The site on YabP from Polycladospora coralii posed a mixed chemical problem. Its strands and loops set hydrophobic side chains beside acidic ones and polar backbone groups, so an antibody had to cover greasy surface without leaving buried polar atoms unpartnered.

Target sequence: MIEEEMKTTTHEIVMTNRNVMEVSGVISVESFDSEEFLLQTDYGYLGIRGQDLHIQNLDLEEGRVSIEGHILDISYLDIQTPRAEKAKGLLGRLFK

Starting antibody Fv: VH: EVQLQESGPSLVKPSQTLSLTCSVTGVSLRSYMFNWIRKFPGNKFEYMGYIIYNDLAEYNPSLKSRISFTRDTSKNQFYLKLNSVTTEDTATYYCAIIQKGIWGAGTTVTVSS VL: DVVMTQSPVSLPVSLGDQASISCRSSQSLLSLSGDNMLHWFLQKPGQSPKLLIYKASNRASGVPDRFSGSGSGTDFTFKISRVEAEDLGVYFCFQSVQMPYTFGGGTKLEIK

Backbone model:
Amino acid sequence: MIEEEMKTTTHEIVMTNRNVMEVSGVISVESFDSEEFLLQTDYGYLGIRGQDLHIQNLDLEEGRVSIEGHILDISYLDIQTPRAEKAKGLLGRLFK
Amino acid sequence: EVQLQESGPSLVKPSQTLSLTCSVTGVSLRSYMFNWIRKFPGNKFEYMGYIIYNDLAEYNPSLKSRISFTRDTSKNQFYLKLNSVTTEDTATYYCAIIQKGIWGAGTTVTVSS
Amino acid sequence: DVVMTQSPVSLPVSLGDQASISCRSSQSLLSLSGDNMLHWFLQKPGQSPKLLIYKASNRASGVPDRFSGSGSGTDFTFKISRVEAEDLGVYFCFQSVQMPYTFGGGTKLEIK
Repeated sequence: MIEEEMKTTTHEIVMTNRNVMEVSGVISVESFDSEEFLLQTDYGYLGIRGQDLHIQNLDLEEGRVSIEGHILDISYLDIQTPRAEKAKGLLGRLFK
Repeated sequence: EVQLQESGPSLVKPSQTLSLTCSVTGVSLRSYMFNWIRKFPGNKFEYMGYIIYNDLAEYNPSLKSRISFTRDTSKNQFYLKLNSVTTEDTATYYCAIIQKGIWGAGTTVTVSS
Repeated sequence: DVVMTQSPVSLPVSLGDQASISCRSSQSLLSLSGDNMLHWFLQKPGQSPKLLIYKASNRASGVPDRFSGSGSGTDFTFKISRVEAEDLGVYFCFQSVQMPYTFGGGTKLEIK
């Protein structure tokens, strides 16, 4: 993959009232449901836990994801294969 | 230039499955939420749901038991499947990137015996 | 479901007139971040819908400044300051605050 999609190298998390979370520097949405999101970012994999979570907006040309709901936990995960770790329930164990 | 084009059958019989294709040019399926919307006779629109590139989707609850979206990233296409159609599913079907205001031209599907 | 009520159903005008269209929602369209998630689009016969106004008052790219939107919460207004022939068609409001997203019934702008 060439780097044109990564023109801005800034990775930020902006959370408003624990109800909306905007994330930049996003490479991919690995998985999500109403309680958990797993994002691949320029600075590692980001796990997000909450209640009634949903994607409000996705723009991977700009590397941005907006998540709405009630945010409970945010954690970076230093793992090589997040899909395999998600399948084993690693994300759920880390956020219990 | 980003373009969306719907394709599929114009006539489907009741109880069958409606299958539609949205062909995407000018941008990768990775980039946005891709939506299906339909317009019934009488100017009534109904949002059907969205998919992102890795098969993750959310659906309108009224359709959730009958609807599914899939995609083929190698063809840059995503798909609508609506099971057990009735005449009330007669509509013009659109694919869209709603957040960018980009819509396809629509494809009209009639459900009739 | 959020019910979107749009009025009038039909709006006959002369070229150069001002046009005004109302959209009312059964619930507040303010998102958790404080944005009004109410959008306006135009569909001309045989054409794709075209986004005009997003988040109540922001013009989409390439949309002339004779188009404007205003309102907050549950009451929204779309205006054309001077109607041109290319503006004819059916205008719709659309909310994206709550799934399922819902649409107004449309307002047909036509020459009288």

All structures and binding effects here were computed, not measured. Numbering is sequential along each chain rather than by an antibody scheme, and VH and VL mark the binder's residues.

## Variant 1: VH position 53

VH Tyr53Thr replaced a CDR-H2 tyrosine that lay against target Ser28 and hydrogen-bonded to the Val29 backbone. It made for an essentially unchanged predicted binder and was not kept.

Threonine found no steady contact, and VH Arg30, Ile52 and Asn54 also lost contacts, with target Ile27 or Val29. The contacts did not explain why this cost so little.

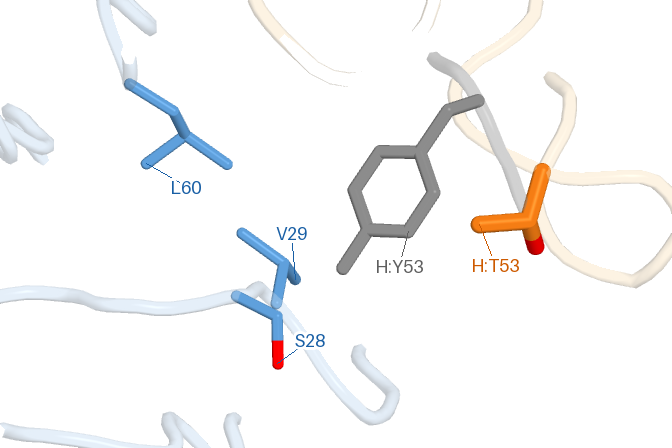
VH Tyr53Thr, with the old side chain gray, the new one orange, and target Ser28, Val29 and Leu60 blue. Only one of the repeated predictions is pictured each time, with dashes for its possible hydrogen bonds; the text goes by what most predictions agree on, which may be fewer bonds.

## Variant 2: CDR-H1, H2 and L1

VH Tyr32Asn, Tyr53Met and Leu56Glu came with VL Leu32His. The old residues touched, respectively, target Asp59 and Glu61, Ser28 and Val29, Ser31 and Phe32, and Asn19 and Glu68. The predicted grip loosened sharply.

No reliable pose emerged. Making both leucines polar may have weakened packing, but no single mutation could be blamed.

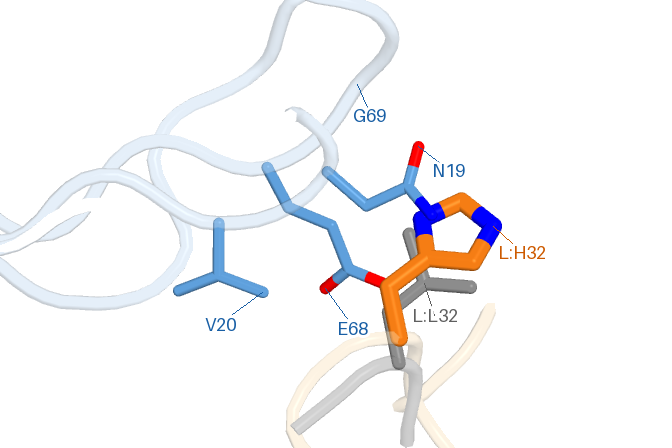
VL Leu32His with target Asn19, Val20, Glu68 and Gly69.

## Variant 3: CDR-H1 and H2

VH Tyr32Phe, beside target Asp59 and Glu61, joined VH Ile52Lys, Tyr53Glu and Asn54Asp, in a stretch that contacted target Ser28 through Glu30 and Leu58. Predicted affinity worsened.

The binder's placement was uncertain. Plausibly, lysine suited hydrophobic target Val29 and Leu58 poorly, while Glu30 repelled the new acids.

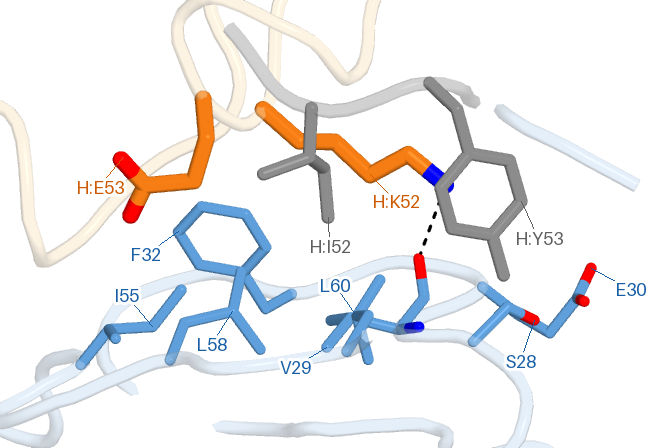
VH Ile52Lys and Tyr53Glu with target residues including Val29, Glu30 and Leu58.

## Variant 4: across the VH loops

VH Val27Tyr, Arg30Asp, Asn54Tyr and Lys100Tyr were combined. In order, the old residues touched target Glu61, hydrogen-bonded to the Ile27 backbone, did likewise with Val29 and Glu30, and formed a salt bridge with Asp59. The set made for a much worse predicted binder.

Its contacts could not be trusted, but removing two positive charges and adding a negative one probably suited this acidic site badly.

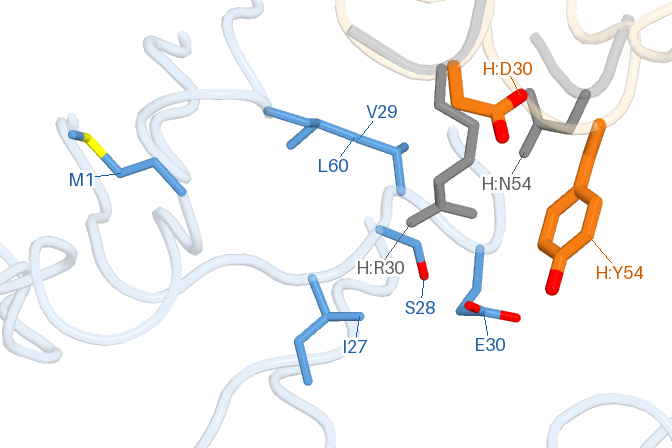
VH Asn54Tyr and Arg30Asp with target residues including Ile27, Ser28, Val29 and Glu30.

## Variant 5: VH position 33

VH Met33Ile altered a CDR-H1 residue resting on target Ile55, Asn57 and Leu58. The modelled grip neither tightened nor loosened appreciably, so methionine stayed.

Isoleucine touched the same residues, suggesting that this patch accepted either a flexible or a branched hydrophobic side chain.

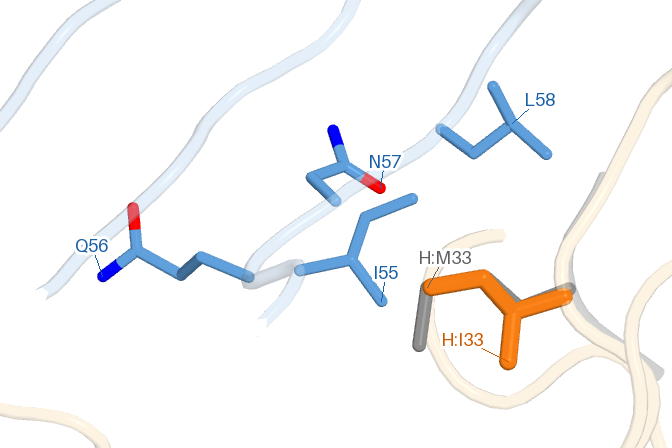
VH Met33Ile with target Ile55, Gln56, Asn57 and Leu58.

## Variant 6: basic and aromatic side chains

VH Tyr32Lys and Glu58Arg accompanied VL Leu32Tyr and Ser33Trp. VH Tyr32 had met target Asp59 and Glu61, and VL Leu32 target Asn19 and Glu68; the glutamate and serine only grazed target Phe32 and Val20, respectively. Computed affinity fell steeply.

With no dependable pose, crowding by the large CDR-L1 rings was only one possible cause. Added positive charge evidently did not guarantee a gain.

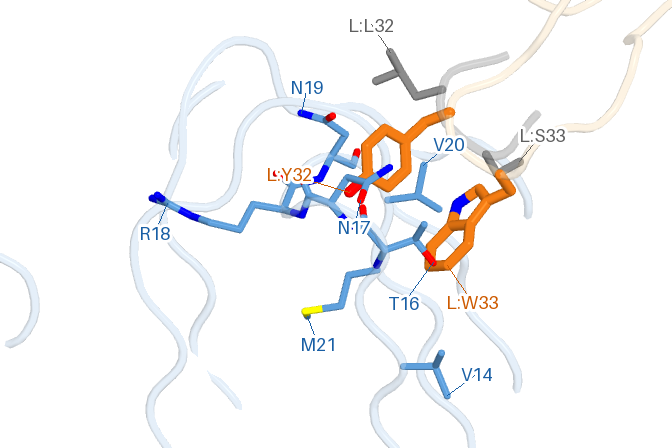
VL Leu32Tyr and Ser33Trp laid onto the earlier design's pose, with target residues including Asn19 and Val20.

## Variant 7: aromatic rings on both chains

VH Tyr32Ala, Leu56Tyr and Gln99His came with VL Ser33Phe. The VH residues had touched target Asp59 and Glu61, Ser31 and Phe32, and Asn57, respectively, while the VL serine brushed target Val20. These mutations made for a far worse predicted binder.

The pose was unresolved. Lost packing at VH position 32 or added bulk elsewhere could have contributed.

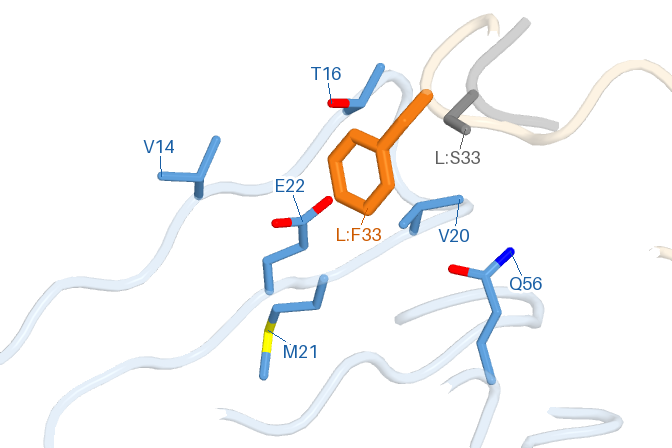
VL Ser33Phe laid onto the earlier design's pose, with target residues including Val20, Met21 and Gln56.

## Variant 8: the VH loops and CDR-L1

VH Tyr32Val, Leu56Met and Lys100Asn joined VL Ser31Ala. The tyrosine and lysine had both engaged target Asp59, the leucine covered target Ser31 and Phe32, and the serine skimmed target Gln56 and Glu68. The predicted grip loosened, leaving the starting sequence as the best design so far.

New contacts were uncertain, though replacing both partners of target Asp59 was a plausible cost.

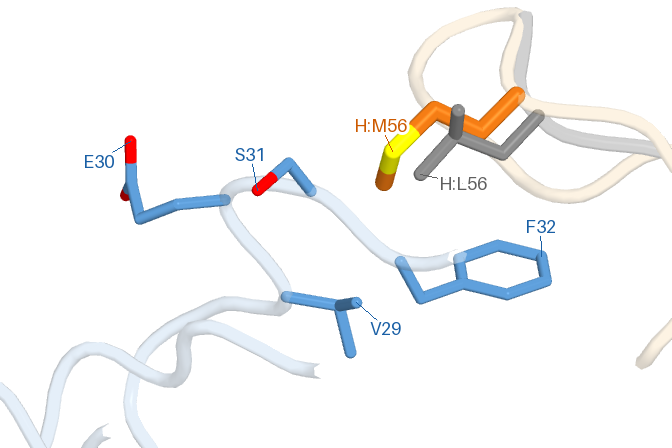
VH Leu56Met with target Val29, Glu30, Ser31 and Phe32.

## Variant 9: VH position 53

VH Tyr53Ile again replaced the tyrosine that met target Ser28 and the Val29 backbone. Predicted affinity improved greatly, and this became the best design so far.

Isoleucine gave up the hydrogen bond but nestled against target Ser28, Val29 and Leu60, while VH Asn54 gained a hydrogen bond to target Ser28. A branched hydrocarbon probably fitted between the hydrophobic residues better than bulky tyrosine or smaller, polar threonine.

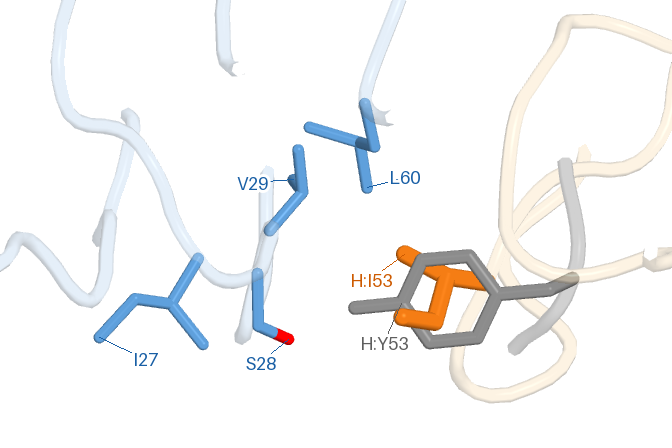
VH Tyr53Ile with target Ile27, Ser28, Val29 and Leu60.

## Variant 10: VH position 54

VH Asn54Arg replaced the asparagine that now hydrogen-bonded to target Ser28 and the Val29 backbone. It made for a worse predicted binder.

Arginine instead engaged target Glu30 through packing, a backbone hydrogen bond and a salt bridge. These apparently did not repay the lost bonds, perhaps because ordering and desolvating a long, charged side chain is costly.

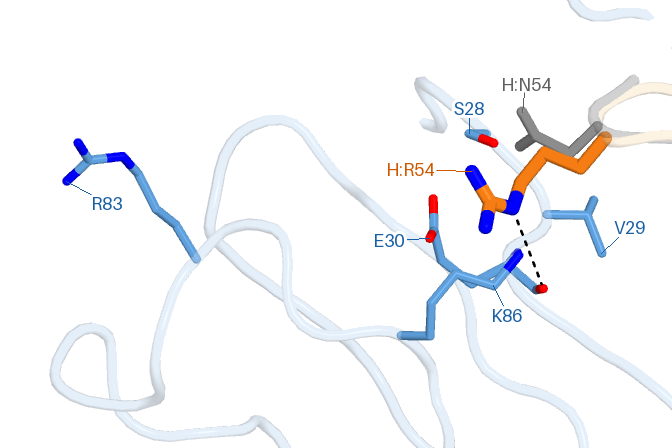
VH Asn54Arg with target residues including Ser28, Val29 and Glu30.

## Variant 11: VH position 31

VH Ser31Thr changed a CDR-H1 residue that touched target Glu61 and hydrogen-bonded to Leu60, backbone to backbone. The computed grip stayed about the same, and serine was retained.

Threonine preserved both contacts, although VH Tyr32 lost target Glu61. A bond between backbones probably depended little on this side chain.

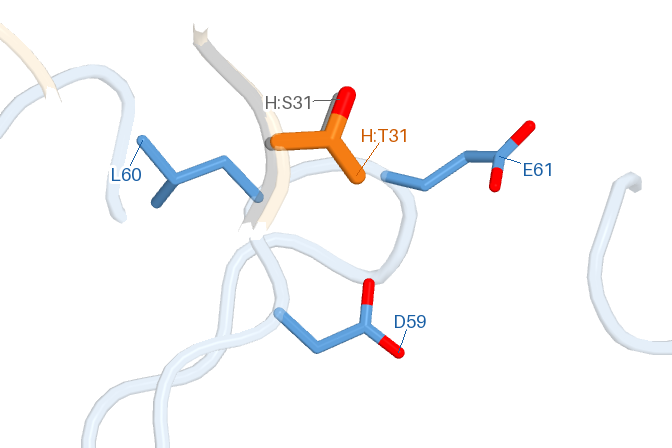
VH Ser31Thr with target Asp59, Leu60 and Glu61.

## Variant 12: VL position 35

VL Asp35Tyr replaced a CDR-L1 residue with no lasting target contact. Predicted affinity dropped sharply.

Tyrosine made none either, but the pose shifted. VH Gln99 lost its hydrogen bond to the target Gln56 backbone, and VH Tyr32 and VL Ser33 left target Glu61 and Val20, respectively. The effect therefore seemed indirect.

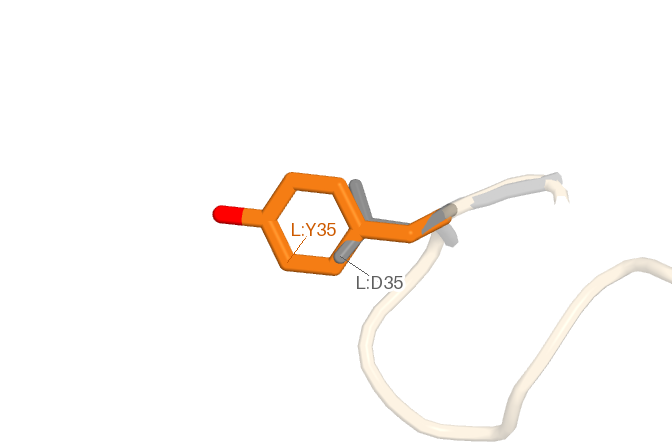
VL Asp35Tyr, with the old binder laid onto the new pose and no target residue near enough to draw.

## Variant 13: VH position 54

VH Asn54Ile replaced the hydrogen-bonding partner of target Ser28 and Val29. It made for a much worse predicted binder.

No trustworthy pose resulted. Isoleucine's side chain cannot hydrogen-bond, and together with the arginine result this suggested a preference for a short polar group.

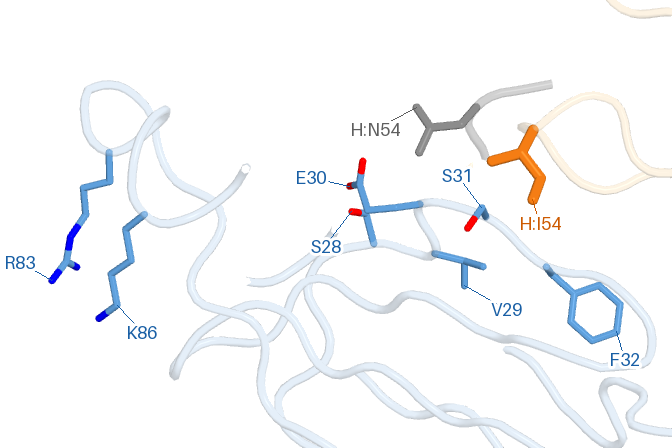
VH Asn54Ile with target residues including Ser28, Val29 and Glu30.

## Variant 14: VH position 98

VH Ile98Leu altered a CDR-H3 residue that did not consistently touch the target. The predicted grip tightened, and the mutation was carried forward alongside VH Ile53.

Leucine also lacked steady target contact, so the contacts left the gain unexplained. Its different branching may have adjusted the loop.

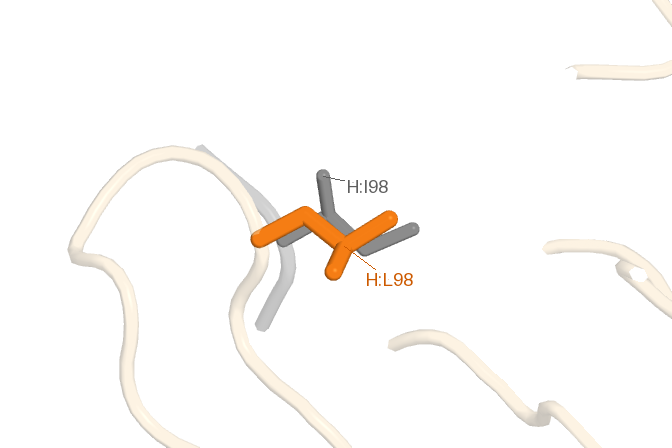
VH Ile98Leu, with no target residue near enough to draw.

## Variant 15: CDR-H1, H2, L1 and L3

VH Ser31Thr and Ile53Val came with VL Asp35Tyr and Gln98Lys. The serine had met target Leu60 and Glu61, and the isoleucine target Ser28, Val29 and Leu60; neither VL residue had a steady contact. Predicted affinity improved, and all four were kept.

Threonine preserved serine's contacts, valine retained target Val29 and Leu60, and the new VL residues still had no lasting target partner. VL Ser33 gained a hydrogen bond to target Glu68, while VH Tyr32 lost target Glu61. No mutation could be credited alone. VL Asp35Tyr had been damaging by itself, so its effect may have depended on the surrounding sequence.

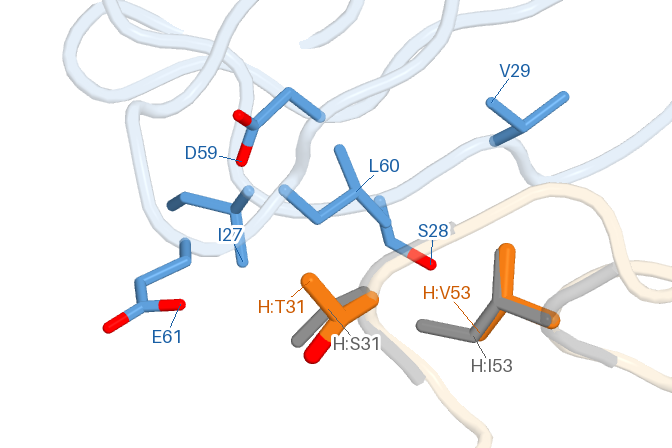
VH Ser31Thr and Ile53Val with target residues including Ser28, Val29, Leu60 and Glu61.

## What the predictions favored

The overall best design carried VH Ser31Thr, Tyr53Val and Ile98Leu with VL Asp35Tyr and Gln98Lys. It had a confidently modelled interface and was predicted to bind far better than the start.

Final sequence: VH: EVQLQESGPSLVKPSQTLSLTCSVTGVSLRTYMFNWIRKFPGNKFEYMGYIIVNDLAEYNPSLKSRISFTRDTSKNQFYLKLNSVTTEDTATYYCAILQKGIWGAGTTVTVSS VL: DVVMTQSPVSLPVSLGDQASISCRSSQSLLSLSGYNMLHWFLQKPGQSPKLLIYKASNRASGVPDRFSGSGSGTDFTFKISRVEAEDLGVYFCFQSVKMPYTFGGGTKLEIK

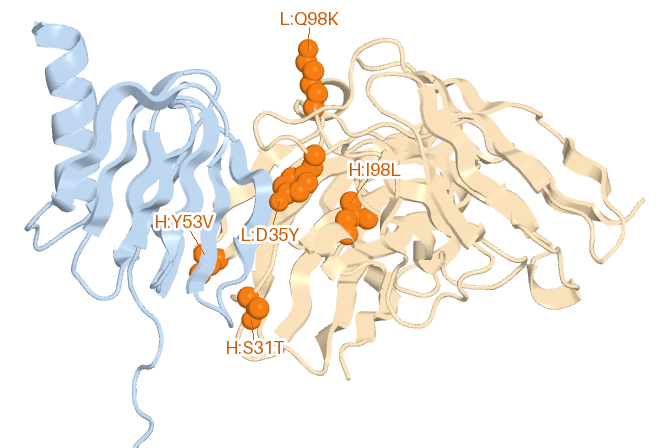
The final complex, with the target pale blue, the binder pale orange, and side chains that differ from the start as orange spheres.

The predictions most clearly favored a branched hydrophobic residue at VH 53, against target Val29 and Leu60, beside a short hydrogen-bonding asparagine at VH 54. Hydrophobic or aromatic residues at VH 33, 50, 52 and 56 covered target Val29, Phe32, Ile55 and Leu58. Around them, VH Arg30, serine or threonine at VH 31, and VH Gln99 hydrogen-bonded to the target backbone, while VL Ser31 and Ser33 paired with target Glu68 beside the packing of VL Leu32.

The predictions disfavored arginine or isoleucine at VH 54, and VL Asp35Tyr alone. They also disfavored combinations that put charges into CDR-H2, enlarged CDR-L1 contact residues, or replaced VH Tyr32 or Lys100, although those changes were never tested singly.